Sequence changes in a minibinder designed against a Methanomassiliicoccaceae nucleotidyltransferase domain protein

The target is a nucleotidyltransferase domain protein from Methanomassiliicoccaceae, and the sequence used here may represent a single domain of it. The binding site spans a helical surface and the neighbouring strands and loops, and presents hydrophobic, polar and charged side chains.

Target sequence: MPSAKKKIYSIGELKEIVAPVAERYGVAKVYLFGSVARGDYDENSDYDFCIEPGRIQDLLALSGFFQDLRYAVGREIDLVDTKSLKPDFLNAVLSEGVIVYEE

Starting 76-residue minibinder: MSEEFKKLLKEFIDFVNNHFEFFKEIRVEKLDEKERREFISNLIIYFKSYLKNPERQPIPASEIKKIISFLEKLKQ

All structures and affinity changes described here come from computation, and only experiments could confirm them.

In the starting model, binder Val16, Phe23, Ile26, Phe39 and Leu43 gather around target Leu59. The binder's second helix also sets Asn42 against target Gln67 and Arg70, and Tyr46 against target Leu62, Phe66 and Leu79. Further along, binder Lys52 and Arg56 meet a group of target aspartates. Every mutation is in the binder, and each candidate is built on and compared with the baseline, the best design up to that point.

With Phe23Lys + Phe47Tyr + Glu55Leu, predicted affinity decreases sharply. Binder Phe23, in a loop, lies against target Gln57, Asp58, Leu59 and Leu62, whereas lysine only grazes Gln57. Binder position 47 stays marginal, and position 55 loses most of its contact with target Phe89. Loss of the aromatic packing is a likely cause, although the three effects cannot be separated.

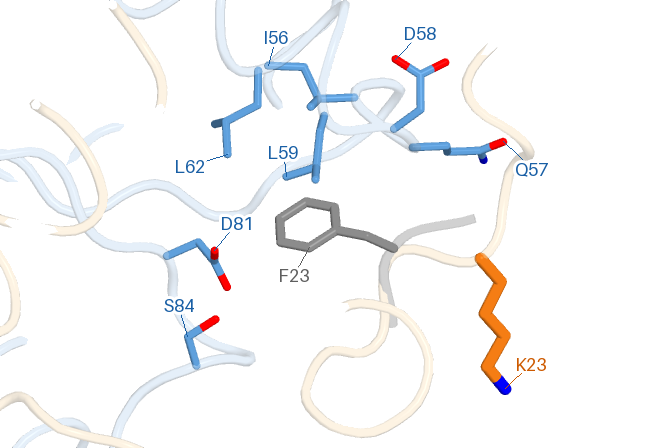
Phe23Lys near target Gln57, Asp58, Leu59 and Leu62, with the old side chain in gray, the new one in orange and target residues in blue. Only one of the repeated predictions is pictured each time, with dashes for its possible hydrogen bonds; the text goes by what most predictions agree on, which may be fewer bonds.

Asn53Leu causes a large decrease in predicted affinity. Both side chains at this loop position only brush target Asp78, so direct contacts explain little. Elsewhere, the hydrogen bond from binder Asn42 to target Arg70 disappears amid other rearrangements, suggesting an indirect effect on how the binder sits.

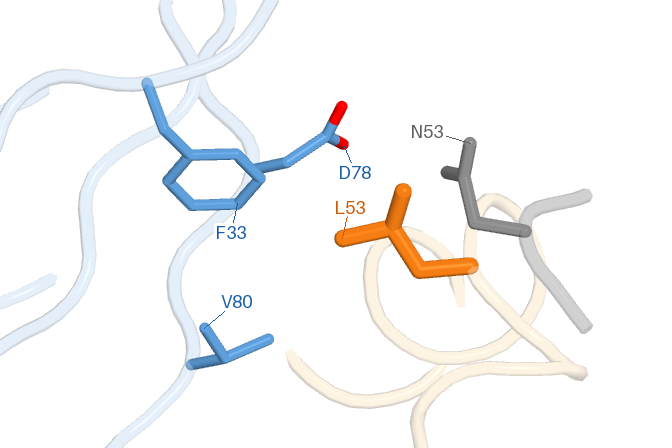
Asn53Leu with target Phe33, Asp78 and Val80.

For Lys24Arg + Asn42Gln + Phe47Tyr, predicted affinity decreases steeply. In the baseline, binder Lys24 shares a backbone hydrogen bond with target Gln57, and binder Asn42 bonds to target Gln67 and Arg70. The candidate cannot be placed reliably on the target, so the fate of these contacts is unknown.

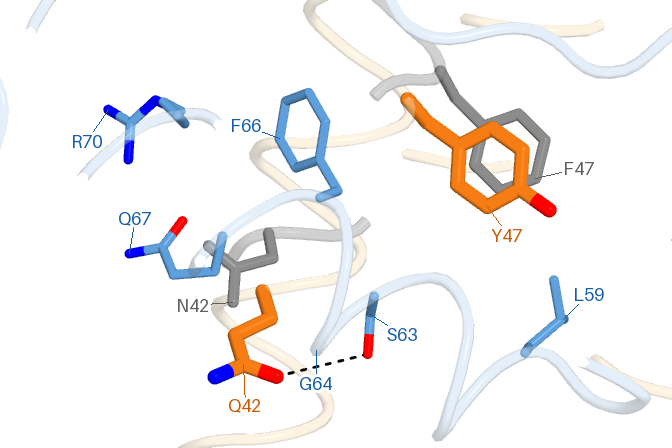
Asn42Gln and Phe47Tyr near target Leu59, Ser63, Gln67 and Arg70.

Phe20Met decreases predicted affinity. The loop phenylalanine makes glancing contact with target Ser84, and methionine makes no persistent contact. So small a difference at the interface does not account for the result.

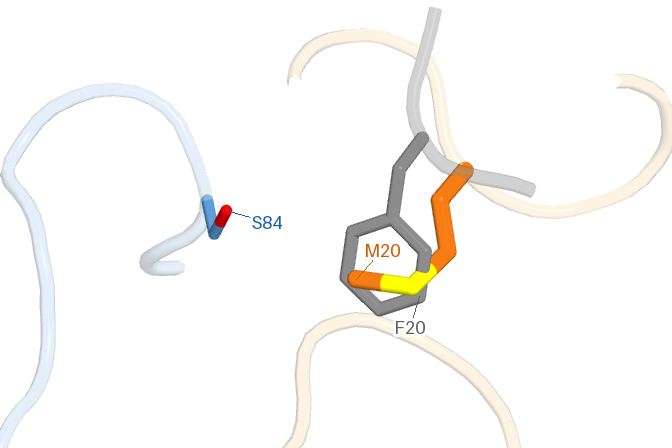
Phe20Met with target Ser84.

The combination Phe20Leu + Ile26Val + Arg27Gln increases predicted affinity. Where binder Ile26 rests on target Leu59, the shorter valine meets target Asp58 and Leu60. Binder Leu20 has no lasting target contact, and position 27 remains at the fringe of target Leu60. The loop may fit better, but no single mutation can be credited. All three enter the baseline.

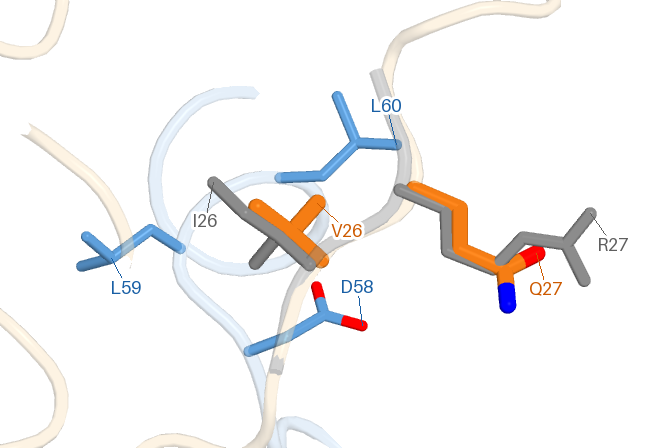
Ile26Val and Arg27Gln beside target Asp58, Leu59 and Leu60.

When Leu20Met + Ile45Lys + Tyr46Ile is introduced, predicted affinity decreases. Binder Lys45 retains contact with target Phe66 and gains a salt bridge to target Glu76, but brings its positive charge close to target Arg70. Binder Ile46 keeps target Leu62 and Phe66 while losing Leu79, and binder Met20 only skims target Ser84. Charge repulsion and the shorter reach at position 46 may outweigh the new salt bridge.

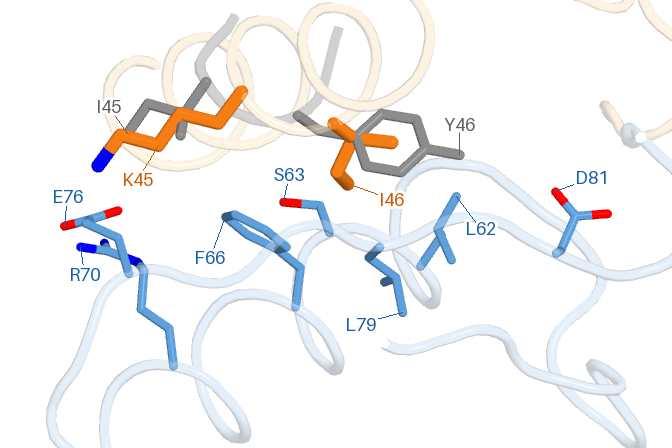
Tyr46Ile and Ile45Lys with target Leu62, Phe66, Arg70, Glu76 and Leu79.

Leu43Met increases predicted affinity. Both residues contact target Leu59 and Ser63 from the second helix. Binder Asn42 gains a hydrogen bond to target Ser63, while binder Lys52 loses its salt bridge to target Asp78. The flexible, unbranched methionine plausibly adapts better to the same surface, and it is carried forward.

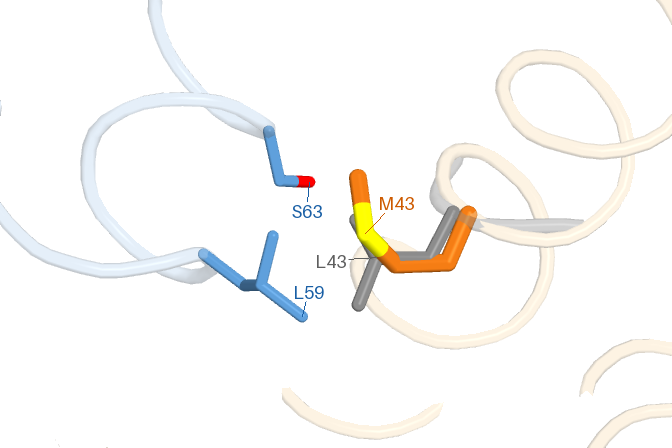
Leu43Met beside target Leu59 and Ser63.

With Ile59Glu, predicted affinity decreases greatly. Neither residue at this loop position holds a contact with the target, yet binder Tyr50 and Arg56 both lose target Val80, and binder Glu55 loses target Phe89. Replacing a hydrophobic side chain with a charge may disturb the loop that positions these neighbours.

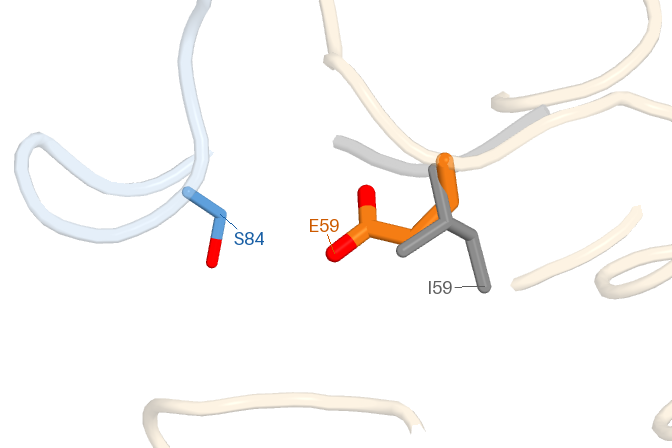
Ile59Glu with target Ser84.

Arg56Leu produces a steep decrease in predicted affinity. The arginine lies against target Phe33, Val80 and Phe89 and forms salt bridges with target Asp48 and Asp78. Of these partners, leucine keeps only Phe89. This part of the site appears to suit a long side chain that crosses hydrophobic surface and ends in a positive charge.

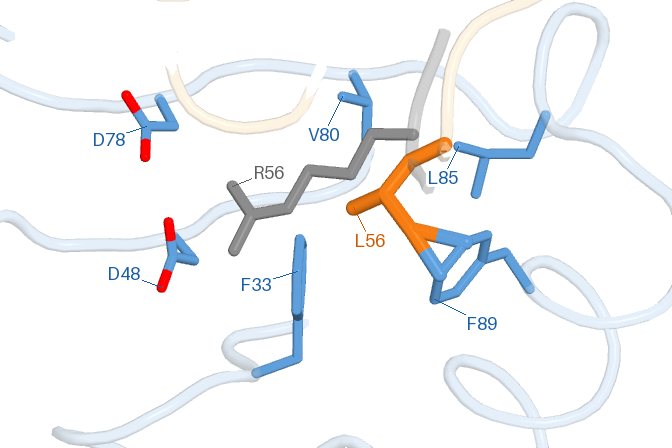
Arg56Leu among target Phe33, Asp48, Asp78, Val80 and Phe89.

In the candidate Phe23Glu + Lys24Arg + Glu38Asp, predicted affinity decreases sharply. Binder Glu23 gives up the ring's contacts with target Asp58, Leu59 and Leu62. Binder Phe22 takes up those partners but leaves target Pro53 and Lys83. Binder Arg24 preserves the backbone bond to target Gln57, and position 38 stays peripheral. As with lysine, a charge at position 23 seems a poor match for the target leucines, though its effect is not isolated.

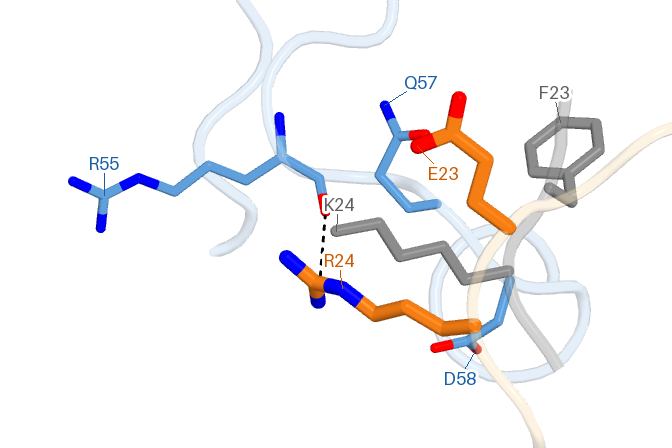
Phe23Glu and Lys24Arg near target Arg55, Gln57 and Asp58, with the old binder superimposed on the new pose.

Phe39Met strongly decreases predicted affinity. The helical phenylalanine covers target Leu59, Leu60 and Ser63, whereas methionine reaches only the latter two. Hydrophobicity alone is apparently insufficient here, and the broad ring may be needed to span both leucines.

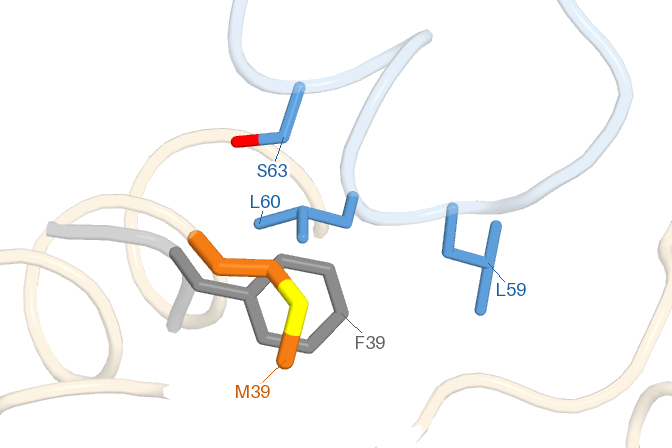
Phe39Met beside target Leu59, Leu60 and Ser63.

Phe39Leu + Asn42Ser + Met43Thr gives a large decrease in predicted affinity. Binder Leu39 retains only target Leu60, and binder Ser42 keeps the hydrogen bond to target Gln67 but not those to Ser63 and Arg70. Binder Thr43 still meets target Leu59 and bonds to target Ser63. Shortening three nearby side chains probably leaves this helix face less well fitted.

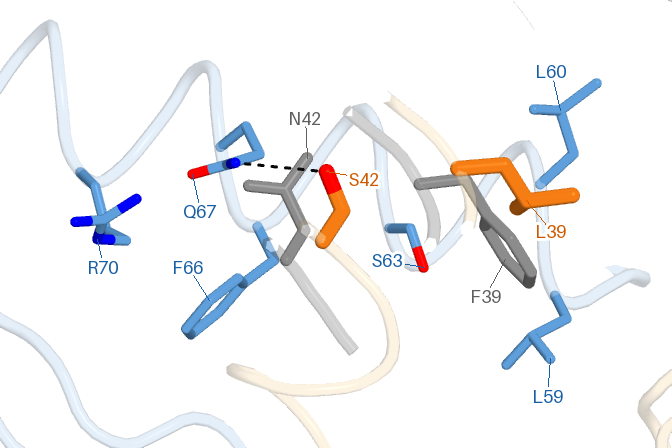
Asn42Ser and Phe39Leu with target Leu59, Leu60, Ser63, Gln67 and Arg70.

After Phe15Leu + Tyr50Gln + Pro58Gly, predicted affinity is essentially unchanged. Binder position 50 trades packing against target Val80 for a hydrogen bond to the backbone of target Leu79. Binder Gly58 lacks the proline's contact with target Ser84, and position 15 has no stable target contact in either form. Gains and losses may cancel, and the baseline is retained.

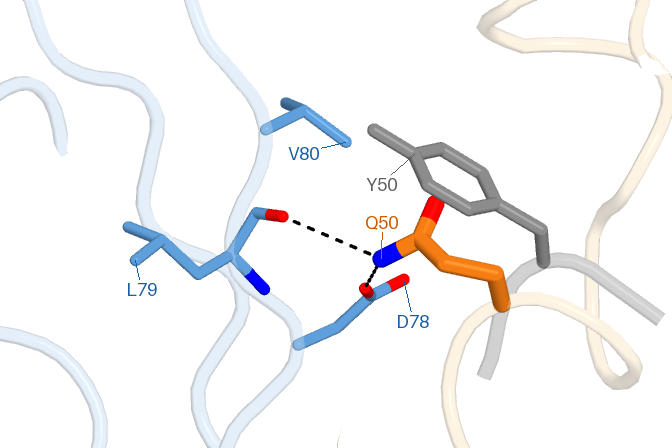
Tyr50Gln near target Asp78, Leu79 and Val80.

Phe23Val decreases predicted affinity. Valine loses the contacts with target Asp58, Leu59 and Leu62 and only just reaches target Gln57. This single mutation isolates the position and suggests that a small hydrophobic residue cannot fill the space occupied by the ring.

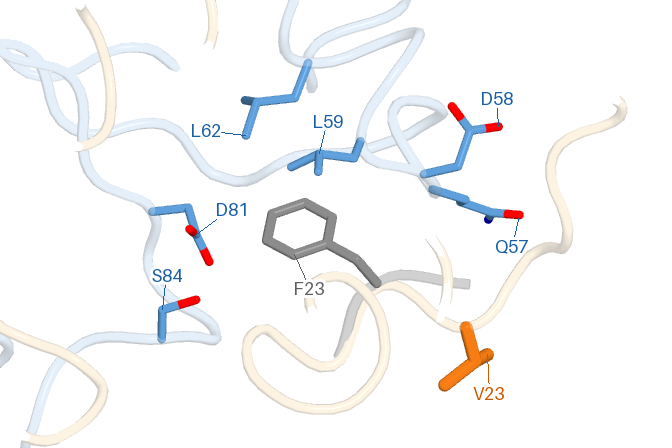
Phe23Val with target Gln57, Asp58, Leu59 and Leu62.

For Asn42Gln alone, predicted affinity decreases sharply. Asparagine hydrogen-bonds to target Ser63, Gln67 and Arg70, while glutamine touches the first two and bonds only to Arg70. Both carry an amide, so the extra methylene probably moves that group out of register with its partners.

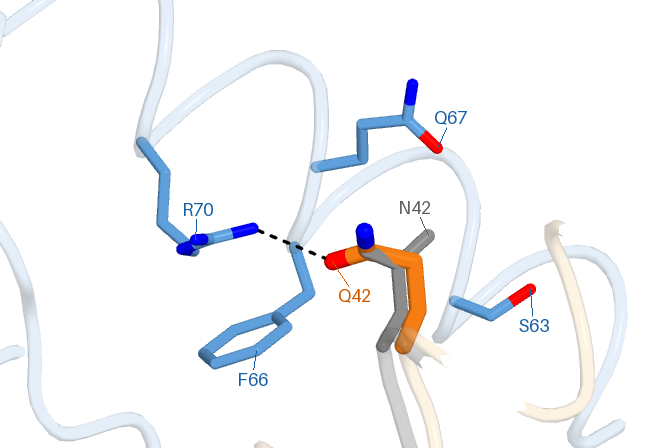
Asn42Gln beside target Ser63, Phe66, Gln67 and Arg70.

Phe23Tyr + Arg56Asn + Pro58Gly leads to a decrease in predicted affinity. Binder Tyr23, although aromatic, loses the packing against target Asp58, Leu59 and Leu62. Binder Asn56 keeps target Phe89 but lacks the arginine's salt bridges. New backbone hydrogen bonds, from binder Asn56 to target Lys86 and from binder Gly58 to target Ser84, may partly offset these losses.

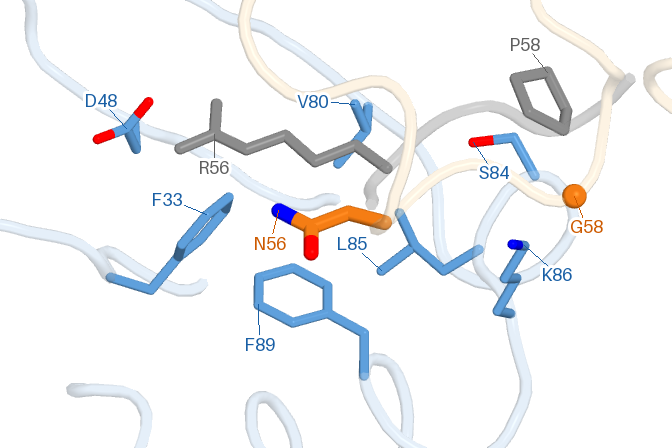
Arg56Asn and Pro58Gly near target Phe33, Asp48, Ser84, Lys86 and Phe89.

With Val16Arg + Asn42Thr + Tyr50Trp, predicted affinity decreases greatly. Binder Arg16 remains against target Leu59, bringing a charged residue to a hydrophobic cluster. Binder Thr42 touches target Ser63 and Phe66 but makes none of the asparagine's hydrogen bonds, and binder Trp50 exchanges target Val80 for a bond to the backbone of target Leu79. The lost bonds at position 42 are a plausible contributor, consistent with Asn42Gln.

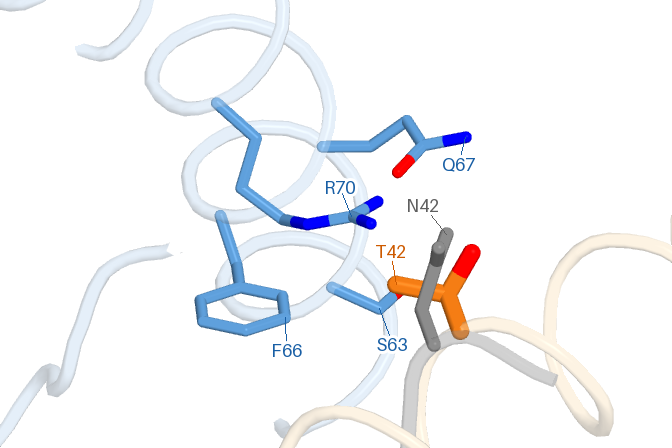
Asn42Thr with target Ser63, Phe66, Gln67 and Arg70.

Glu21Pro increases predicted affinity. The glutamate has no persistent partner on the target, whereas proline rests against target Ser84. Binder Phe23 adds target Ile56 and binder Lys52 regains target Asp78, although binder Lys24 loses its backbone bond to target Gln57. Proline restricts the backbone and may hold the loop in a favorable shape. It joins the baseline.

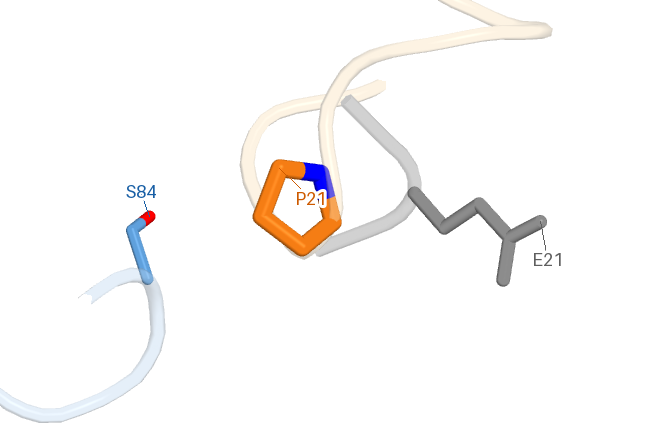
Glu21Pro with target Ser84.

Under Met43Ser + Phe47Val + Arg56Glu, predicted affinity decreases steeply. In the baseline, binder Met43 and Phe47 both contact target Leu59, and binder Arg56 pairs with target Asp48 and Asp78. No dependable model of the new complex emerges, so reduced packing and repulsion from the aspartates remain chemical inferences.

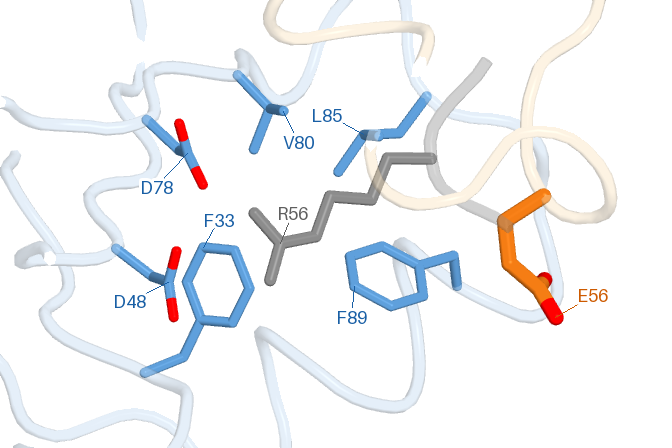
Arg56Glu near target Phe33, Asp48, Asp78 and Phe89, with the candidate superimposed on the earlier design's pose.

The best design overall carries Phe20Leu + Glu21Pro + Ile26Val + Arg27Gln + Leu43Met. Its predicted affinity is far higher than that of the starting design, and its interface is modelled with confidence.

Final sequence: MSEEFKKLLKEFIDFVNNHLPFFKEVQVEKLDEKERREFISNMIIYFKSYLKNPERQPIPASEIKKIISFLEKLKQ

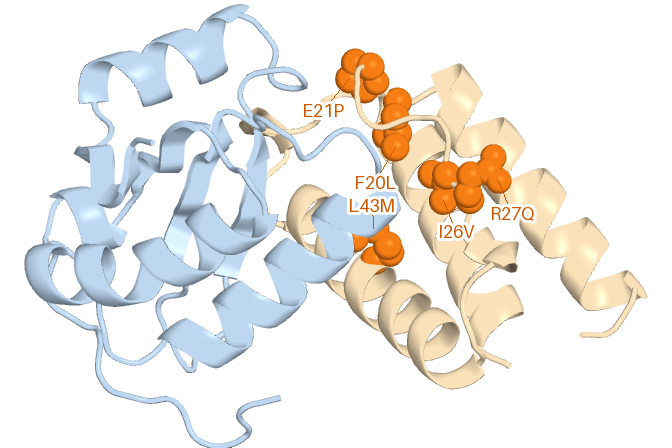
The final complex, with the target in pale blue, the binder in pale orange and side chains that differ from the start as orange spheres.

The predictions favor a binder that surrounds target Leu59 and the adjacent Leu60 and Leu62 with well-fitted hydrophobic side chains. Binder Phe23, Phe39 and Met43 have the clearest support, and binder Val16, Leu20, Val26 and Phe47 also meet target Leu59 in the final model. Asparagine at binder position 42 appears to have the length that suits target Ser63, Gln67 and Arg70. Arginine at binder position 56 serves both the target's aromatic residues and its Asp48 and Asp78, and proline is favored at binder position 21. Binder Tyr46 covers target Leu62, Phe66 and Leu79, although its contribution is not tested alone.

The predictions disfavor small or charged residues at binder position 23, loss of the ring at 39, a longer or shorter side chain at 42, and removal of the positive charge at 56. They also argue against leucine at binder position 53 and glutamate at 59, where mutations are costly despite little or no direct contact with the target.